An arginine on one helix of this BolA family transcriptional regulator, from Pseudomonadota, sat between a pair of aspartates in the starting nanobody. Beside it, the target's strands offered backbone to pair with and small side chains to cover. The structures and binding outcomes described here all came from computation, not measurement.

Target sequence: MTSTLDLIREKLAVLEPEHISLEDDSAAHAGHAGAREGGHYQLTIVSAAFTGLNRVARHRLVYQTLGELMQTRIHALAIQALSPDEL

Starting nanobody: QVQLVESGGGLVQAGGSLRLSCAASGSIPSINLKGWYRQAPGKERELVAAIDDLGNIKYADSVKGRFTISRDNAKNTVYLQMNSLKPEDTAVYYCNFERLIFRPGKDVTDDYWGKGTPVTVSS

Computed backbone of the complex, before any changes:
Amino acid sequence: MTSTLDLIREKLAVLEPEHISLEDDSAAHAGHAGAREGGHYQLTIVSAAFTGLNRVARHRLVYQTLGELMQTRIHALAIQALSPDEL
Amino acid sequence: QVQLVESGGGLVQAGGSLRLSCAASGSIPSINLKGWYRQAPGKERELVAAIDDLGNIKYADSVKGRFTISRDNAKNTVYLQMNSLKPEDTAVYYCNFERLIFRPGKDVTDDYWGKGTPVTVSS
Repeated sequence: MTSTLDLIREKLAVLEPEHISLEDDSAAHAGHAGAREGGHYQLTIVSAAFTGLNRVARHRLVYQTLGELMQTRIHALAIQALSPDEL
Repeated sequence: QVQLVESGGGLVQAGGSLRLSCAASGSIPSINLKGWYRQAPGKERELVAAIDDLGNIKYADSVKGRFTISRDNAKNTVYLQMNSLKPEDTAVYYCNFERLIFRPGKDVTDDYWGKGTPVTVSS
């Protein structure tokens, strides 16, 4: 059985990241009445693919790369997308 | 439980300088924006300066050329160098860290605030 984190890492590999940090943050929201959504993730990704892109374009690229996972498995995603020269 | 801690405030004469620092007591992942706000007695809190994770910087018009924001990513710290201080700069200065959370349909903001550090500029 392939975890959602594994699926996300697999999809993001096409961006050839130099660094990726991905955490499941769903447990932090489990106690609220509306927090049964699940699928809360925190992503930091460093890739040359982001070079020259503004924030909106970077987030669109991540969204497009994740594809249907954004619709089926991911309910909320905190994204930090950086180029290598921005470290 | 993560807290933001400001330091470097105090009393200074007009024309003087202060350097504010803000550090997180622990790790806050995926921070997109760090900034300084201030609130003078009887006024609303206003943005002073902000720096995002891409290196873009914005200043309030009233501080341009006098204040400089900077950061140290390794220490997860943001700074405000305040030069040529005026009595109008008297306020409590607050540090703010912000991250964007992307959801289908609508993005939301998650904010962290310090407790503030007072700055008094005497004439």

Numbering runs sequentially along each chain, not by an antibody scheme. That arginine was the target's R55, and the aspartates were D52 and D53 in the binder's CDR2 loop. CDR1 lay across the target's strands near Q42 and Q80, while CDR3 reached from the target's D25 to its H59 and Y63. Each variant was made from the best design so far, the baseline, and compared with it.

L54F, in CDR2, was expected to make a weaker binder. The leucine had rested against the target's R55 and R58, whereas the phenylalanine variant could not be placed with confidence, leaving no contacts to explain the result. The starting design remained the baseline.

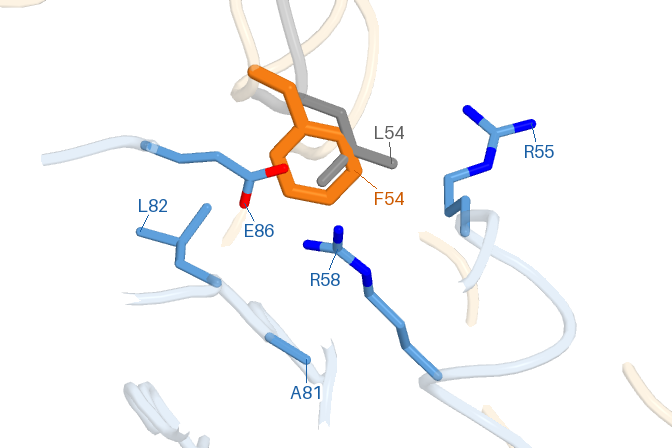
L54F near the target's R55, R58 and L82, with the old side chain in gray, the new one in orange and target residues in blue. Here and below, any dashes link polar atoms that lie close in one sampled model; the text follows the consensus of the predictions, so the two can differ.

With P29I, I101V, F102L and D110E together, the modelled interface improved greatly. In CDR1, proline had touched only the target's Q42; isoleucine also reached S21 and E23, and its backbone hydrogen-bonded to Q42, perhaps using the amide hydrogen that proline lacks. In CDR3, V101 covered the target's A78 as well as A76. L102 traded contact with the target's Y63 for packing against L77, keeping its backbone bond there. E110 gained a hydrogen bond to the target's H29, though it came near the like-charged D25. No edit could be credited alone, and all four were carried forward.

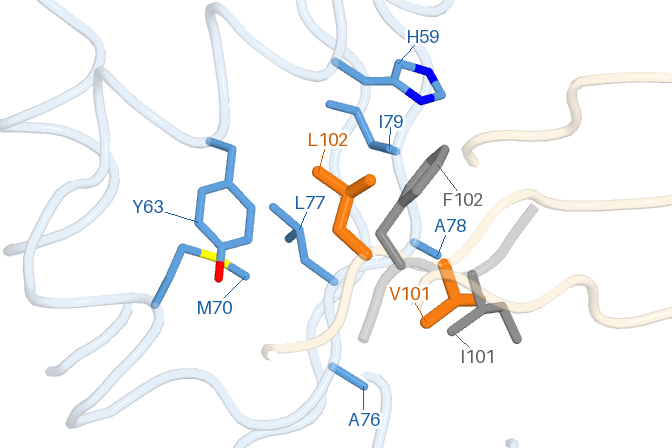
F102L and I101V among the target's H59, Y63 and A76 to I79.

Reverting two of them, with I29P and V101I, was predicted to destabilize the complex severely. Position 101 still covered the same target alanines, but proline lost the target's S21 and E23 and the backbone bond to Q42, and the binder's nearby S27 lost its hydrogen bonds too. That pointed toward position 29, without isolating it. The baseline kept I29 and V101.

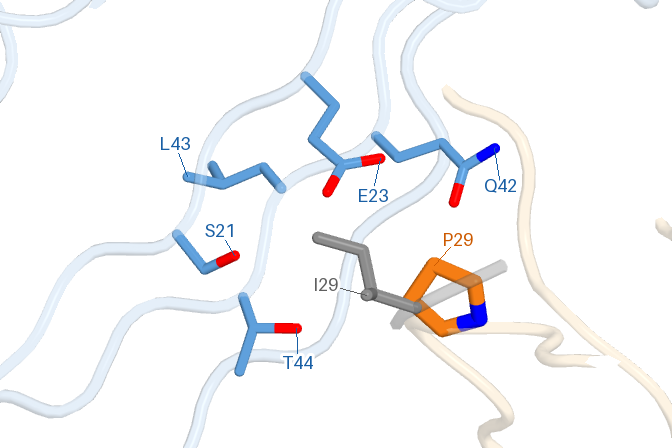
I29P beside the target's S21, E23 and Q42.

The variant carrying D53N and G105M was far less likely to bind, by the model, and had no reliable placement. D53 had formed a salt bridge with the target's R55 and a hydrogen bond with Q80, while G105 in CDR3 only grazed the target's Y63. Losing the charge was a plausible cause, though methionine may also have strained the loop. Neither edit was kept.

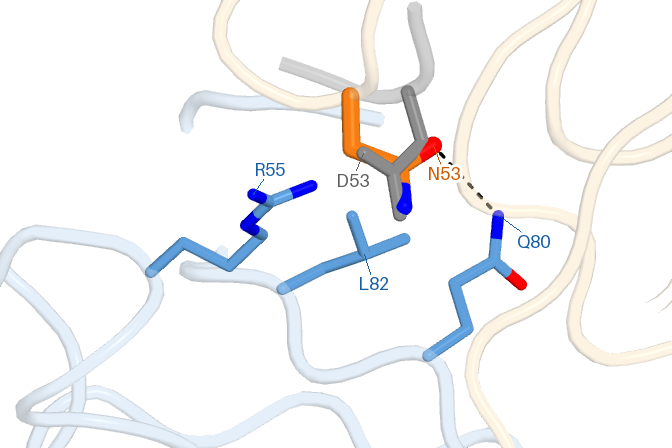
D53N with the target's R55, Q80 and L82.

L54F, tried again on the current baseline, was expected to give a stronger binder. Here leucine touched only the target's R55, while phenylalanine spread across R55, R58, L82 and E86. A flat ring can lie against arginines and the hydrocarbon parts of their neighbors, which probably outweighed the loss of the bond from binder S27 to target E23. The same edit had now gone both ways, so its value depended on the surrounding design. F54 joined the baseline.

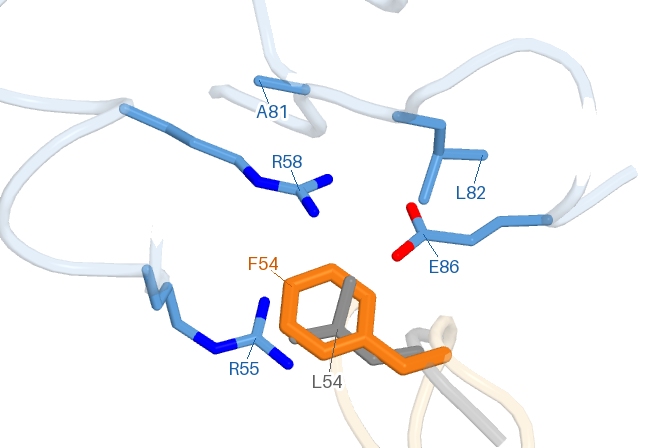
L54F against the target's R55, R58, L82 and E86.

G105A left the modelled interface about as good as before. Glycine's faint contact with the target's Y63 disappeared, while the backbone of the binder's P104 picked up a hydrogen bond to that tyrosine. This CDR3 position seemed to tolerate a methyl group without profiting from it, and glycine stayed.

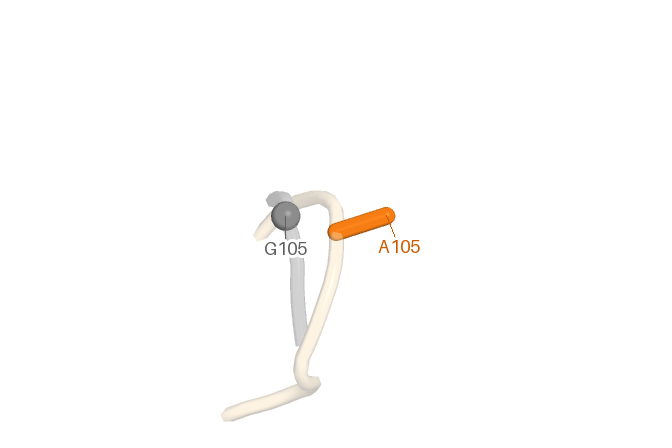
G105A, with no target residue near enough to draw.

S30D was predicted to destabilize the complex badly. This CDR1 serine had tucked against the target's A78 and I79, hydrogen-bonding to T44 and the backbone of L43. The variant found no convincing position and was dropped. A carboxylate is costly to bury, and this spot was probably too snug for one.

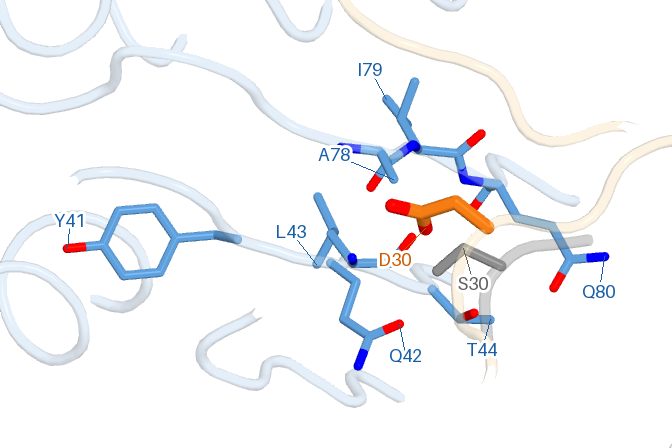
S30D, overlaid on the baseline's pose, near the target's L43, T44, A78 and I79.

F54H made for a much weaker predicted binder, with no trustworthy docking arrangement. Histidine is also a ring, but it is smaller and more polar, and it presumably could not replace phenylalanine's broad contact with the target's arginines and L82. F54 was retained.

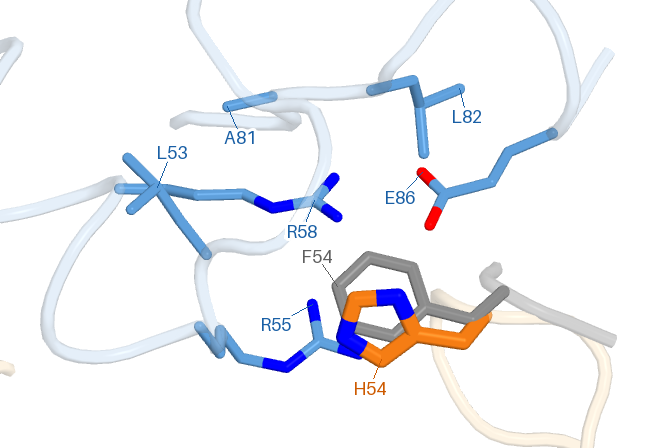
F54H, overlaid on the baseline's pose, beside the target's R55, R58, L82 and E86.

After I31Y and D52N, the modelled interface deteriorated sharply, and the binder's position became uncertain. I31 had bonded to the target's Q80 through its backbone, which tyrosine could in principle also do. Asparagine, however, could not reproduce D52's salt bridge to the target's R55. Either lost charge or added bulk might have been responsible, and both edits were discarded.

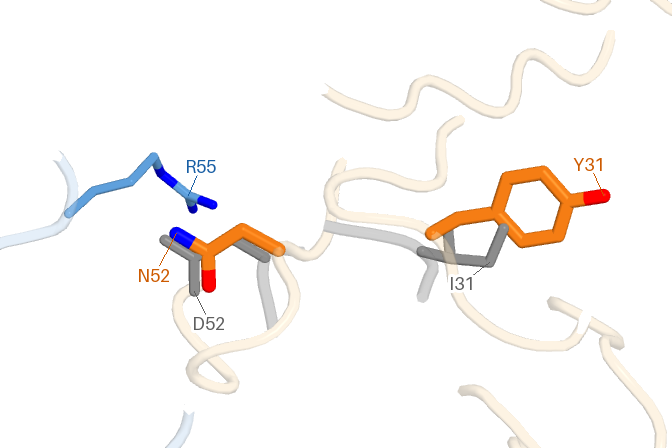
I31Y and D52N with the target's R55.

Combining I31V, N32D, F54S and L102F made binding far less likely, by the model. The edits removed the ring at 54, enlarged the side chain at 102 and put a charge where N32 had hydrogen-bonded to the backbone of the target's I79. With no dependable complex to inspect, the effects could not be separated, and the baseline stood.

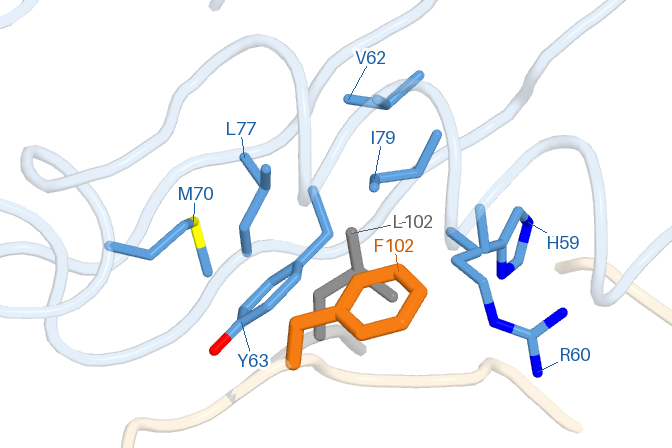
L102F near the target's H59, Y63, L77 and I79.

The CDR3 pair R99W and E110Y was expected to yield a far weaker binder. R99 had made a salt bridge to the target's D25 and a hydrogen bond to Q42, while E110 bonded to the target's H29. The aromatic variant never settled into a credible pose and was set aside. Removing the acid near the target's D25 apparently did not make up for the polar contacts given up.

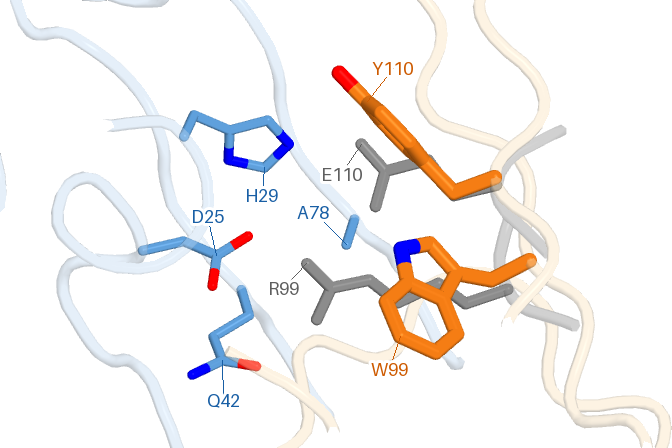
R99W and E110Y, overlaid on the baseline's pose, by the target's D25, H29 and Q42.

L102F on its own was predicted to destabilize the complex heavily, and its placement was unreliable. Leucine had fitted among the target's H59, L77 and I79 while pairing its backbone with L77. The starting design had accommodated phenylalanine, so the ring was not impossible here, but the smaller, more flexible side chain seemed to suit this gap between helix and strand much better. L102 stayed.

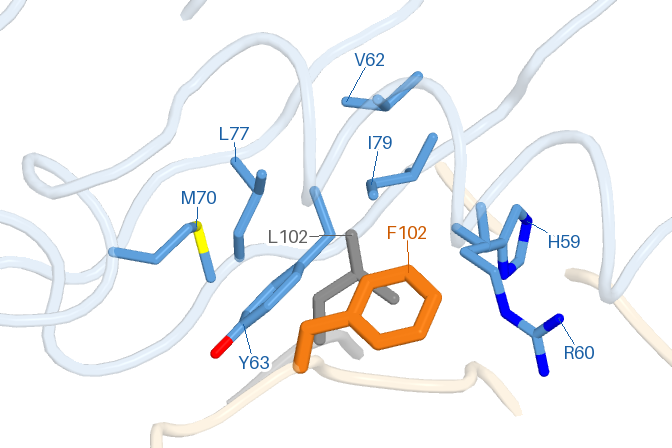
L102F surrounded by the target's H59, V62, Y63, M70, L77 and I79.

With F54Q, L100W, R103F and D107L, the modelled interface deteriorated. Q54 hydrogen-bonded to the target's E86 but gave up R55, R58 and L82. In CDR3, W100 kept leucine's contacts, F103 added the target's H75, and L107 leaned on its H59, while the binder's L102 shifted from that histidine toward Y63 and M70. The new hydrophobic contacts may not have repaid the loss of the ring at 54. None of the four was kept.

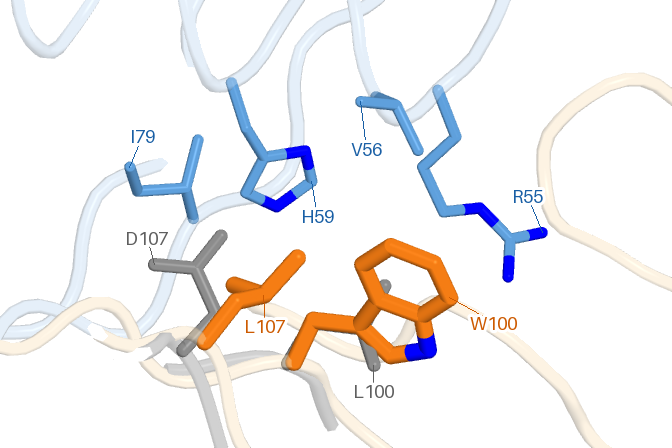
L100W and D107L near the target's R55, V56, H59 and I79.

A variant with I28N, N32W, D53Q and P104F was much less likely to bind, by the model, and was dropped. I28 had only brushed the target's Q42, and P104 had rested on its M70. The likelier costs were N32's bond to the target's I79 backbone and D53's charge beside R55, but no well-defined complex emerged to confirm this.

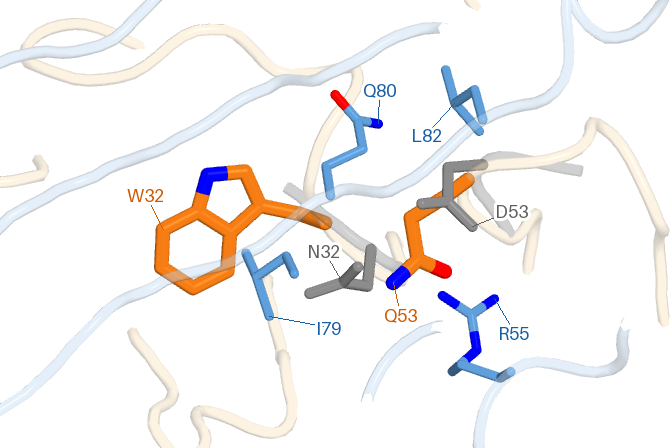
D53Q and N32W, overlaid on the baseline's pose, with the target's R55, I79, Q80 and L82.

D52A with G105Q was expected to produce a much weaker binder, and the model could not seat it reliably. Alanine removed a salt bridge to the target's R55, while glutamine replaced a glycine that hardly met the target. As with D52N, the lost charge was suspect, but a second edit clouded the reading. The baseline was unchanged.

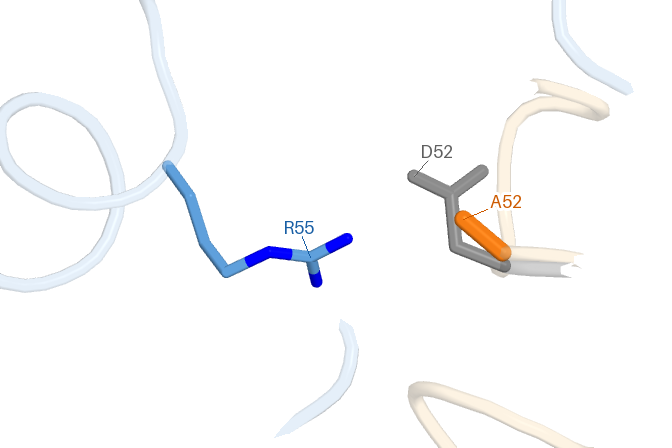
D52A, overlaid on the baseline's pose, next to the target's R55.

S30T and E110Q were predicted to destabilize the complex. Threonine kept serine's hydrogen bonds and made further contact with the target's Q42, L43 and Q80, but the binder's D53 lost its bond to Q80. Q110 let go of the target's H29. Crowding at 30 or the lost bond at 110 could have been the cause, and neither edit went forward.

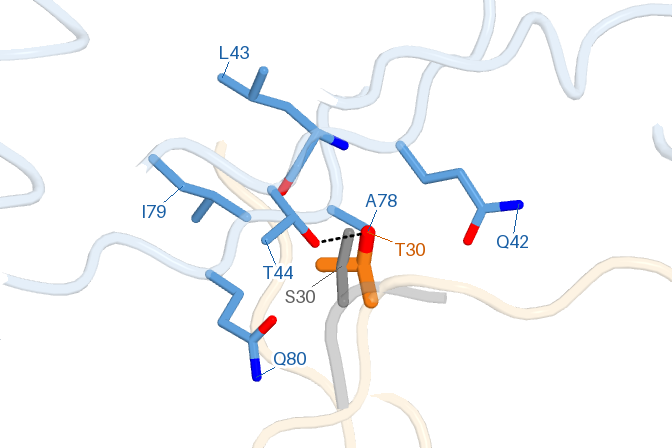
S30T among the target's Q42 to T44 and A78 to Q80.

Under D53T and V101A, the modelled interface deteriorated drastically, leaving no clear binding mode. Threonine took away a charge facing the target's R55, and alanine shortened a side chain that had covered the target's A76, L77 and A78. Both losses could have mattered, and the baseline held.

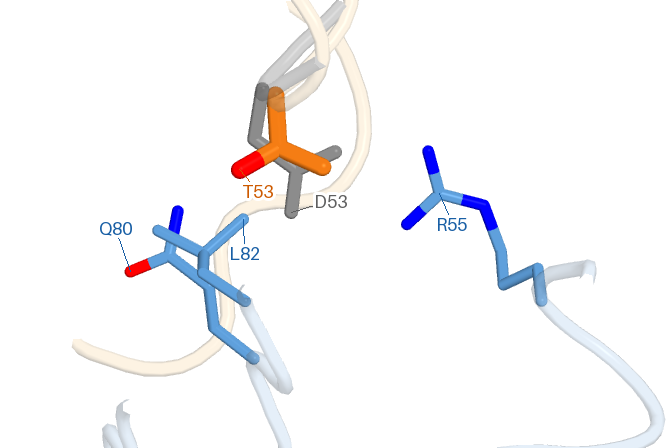
D53T, overlaid on the baseline's pose, near the target's R55, Q80 and L82.

S30A with L100S was predicted to stabilize the complex. Alanine gave up serine's side-chain hydrogen bonds but stayed against the target's A78 and I79, and its backbone bonded to T44. S100 shed leucine's contacts with the target's R55 and H59 while preserving the backbone pairing with I79. Elsewhere, the binder's N32 now met the target's R55, I29 reached the target's L43, and S27 regained its bond to the target's E23. The smaller side chains may have let CDR1 settle more closely, although neither was tested alone. Both entered the baseline.

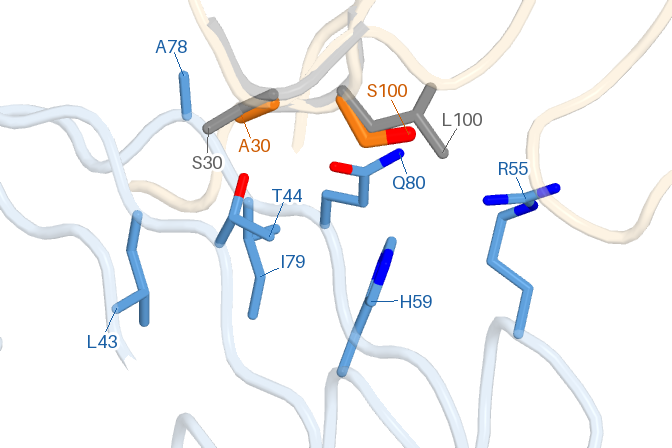
S30A and L100S with the target's T44, R55, H59, A78 and I79.

V101N left the nanobody far less likely to bind, by the model, and without a secure pose. Valine had covered the target's A76 and A78, whose methyl groups offer an amide no hydrogen-bonding partner, so the polar replacement was probably a poor match. V101 was kept.

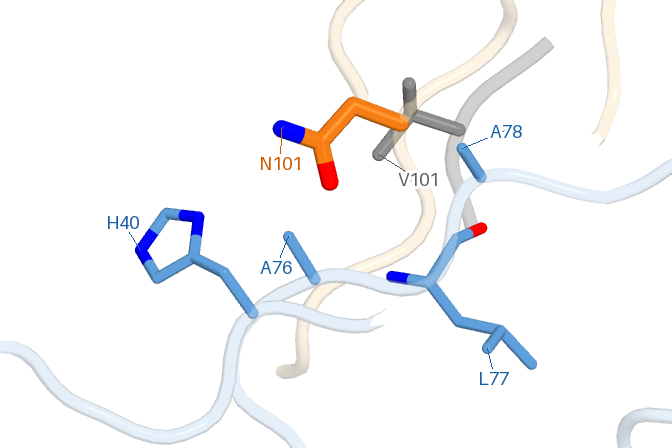
V101N, overlaid on the baseline's pose, by the target's H40, A76, L77 and A78.

The best design overall carried P29I, S30A, L54F, L100S, I101V, F102L and D110E. It was expected to be a far stronger binder than the starting nanobody, and its interface was predicted with confidence.

Final nanobody: QVQLVESGGGLVQAGGSLRLSCAASGSIIAINLKGWYRQAPGKERELVAAIDDFGNIKYADSVKGRFTISRDNAKNTVYLQMNSLKPEDTAVYYCNFERSVLRPGKDVTEDYWGKGTPVTVSS

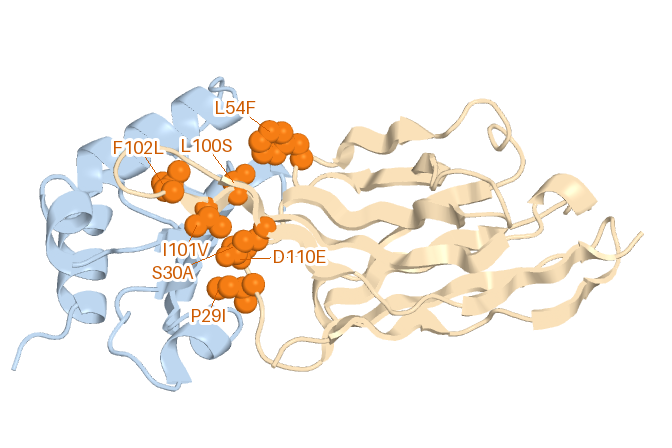
The whole final complex, with the target in pale blue, the binder in pale orange and side chains that differ from the start as orange spheres.

Around the target's R55, the predictions favored aspartates at binder positions 52 and 53, with phenylalanine at 54 once the other loops had been edited. Along the target's strands, they favored backbone hydrogen bonds from binder positions 29 to 31, 100 and 102, supported by modest side chains: isoleucine at 29, alanine at 30, valine at 101 and leucine at 102, with serine sufficient at 100. The best design also kept N32 against the target's I79 backbone and R99 paired with the target's D25.

The clearest things to avoid, from single edits, were aspartate at 30, histidine at 54, asparagine at 101 and phenylalanine at 102. Proline at 29 and uncharged residues at 52, 53 or 99 were also disfavored, though only ever tested alongside other edits. Overall, the predictions favored acids and an aromatic ring around the target's arginine, and compact, mostly nonpolar side chains where the loops met its strands.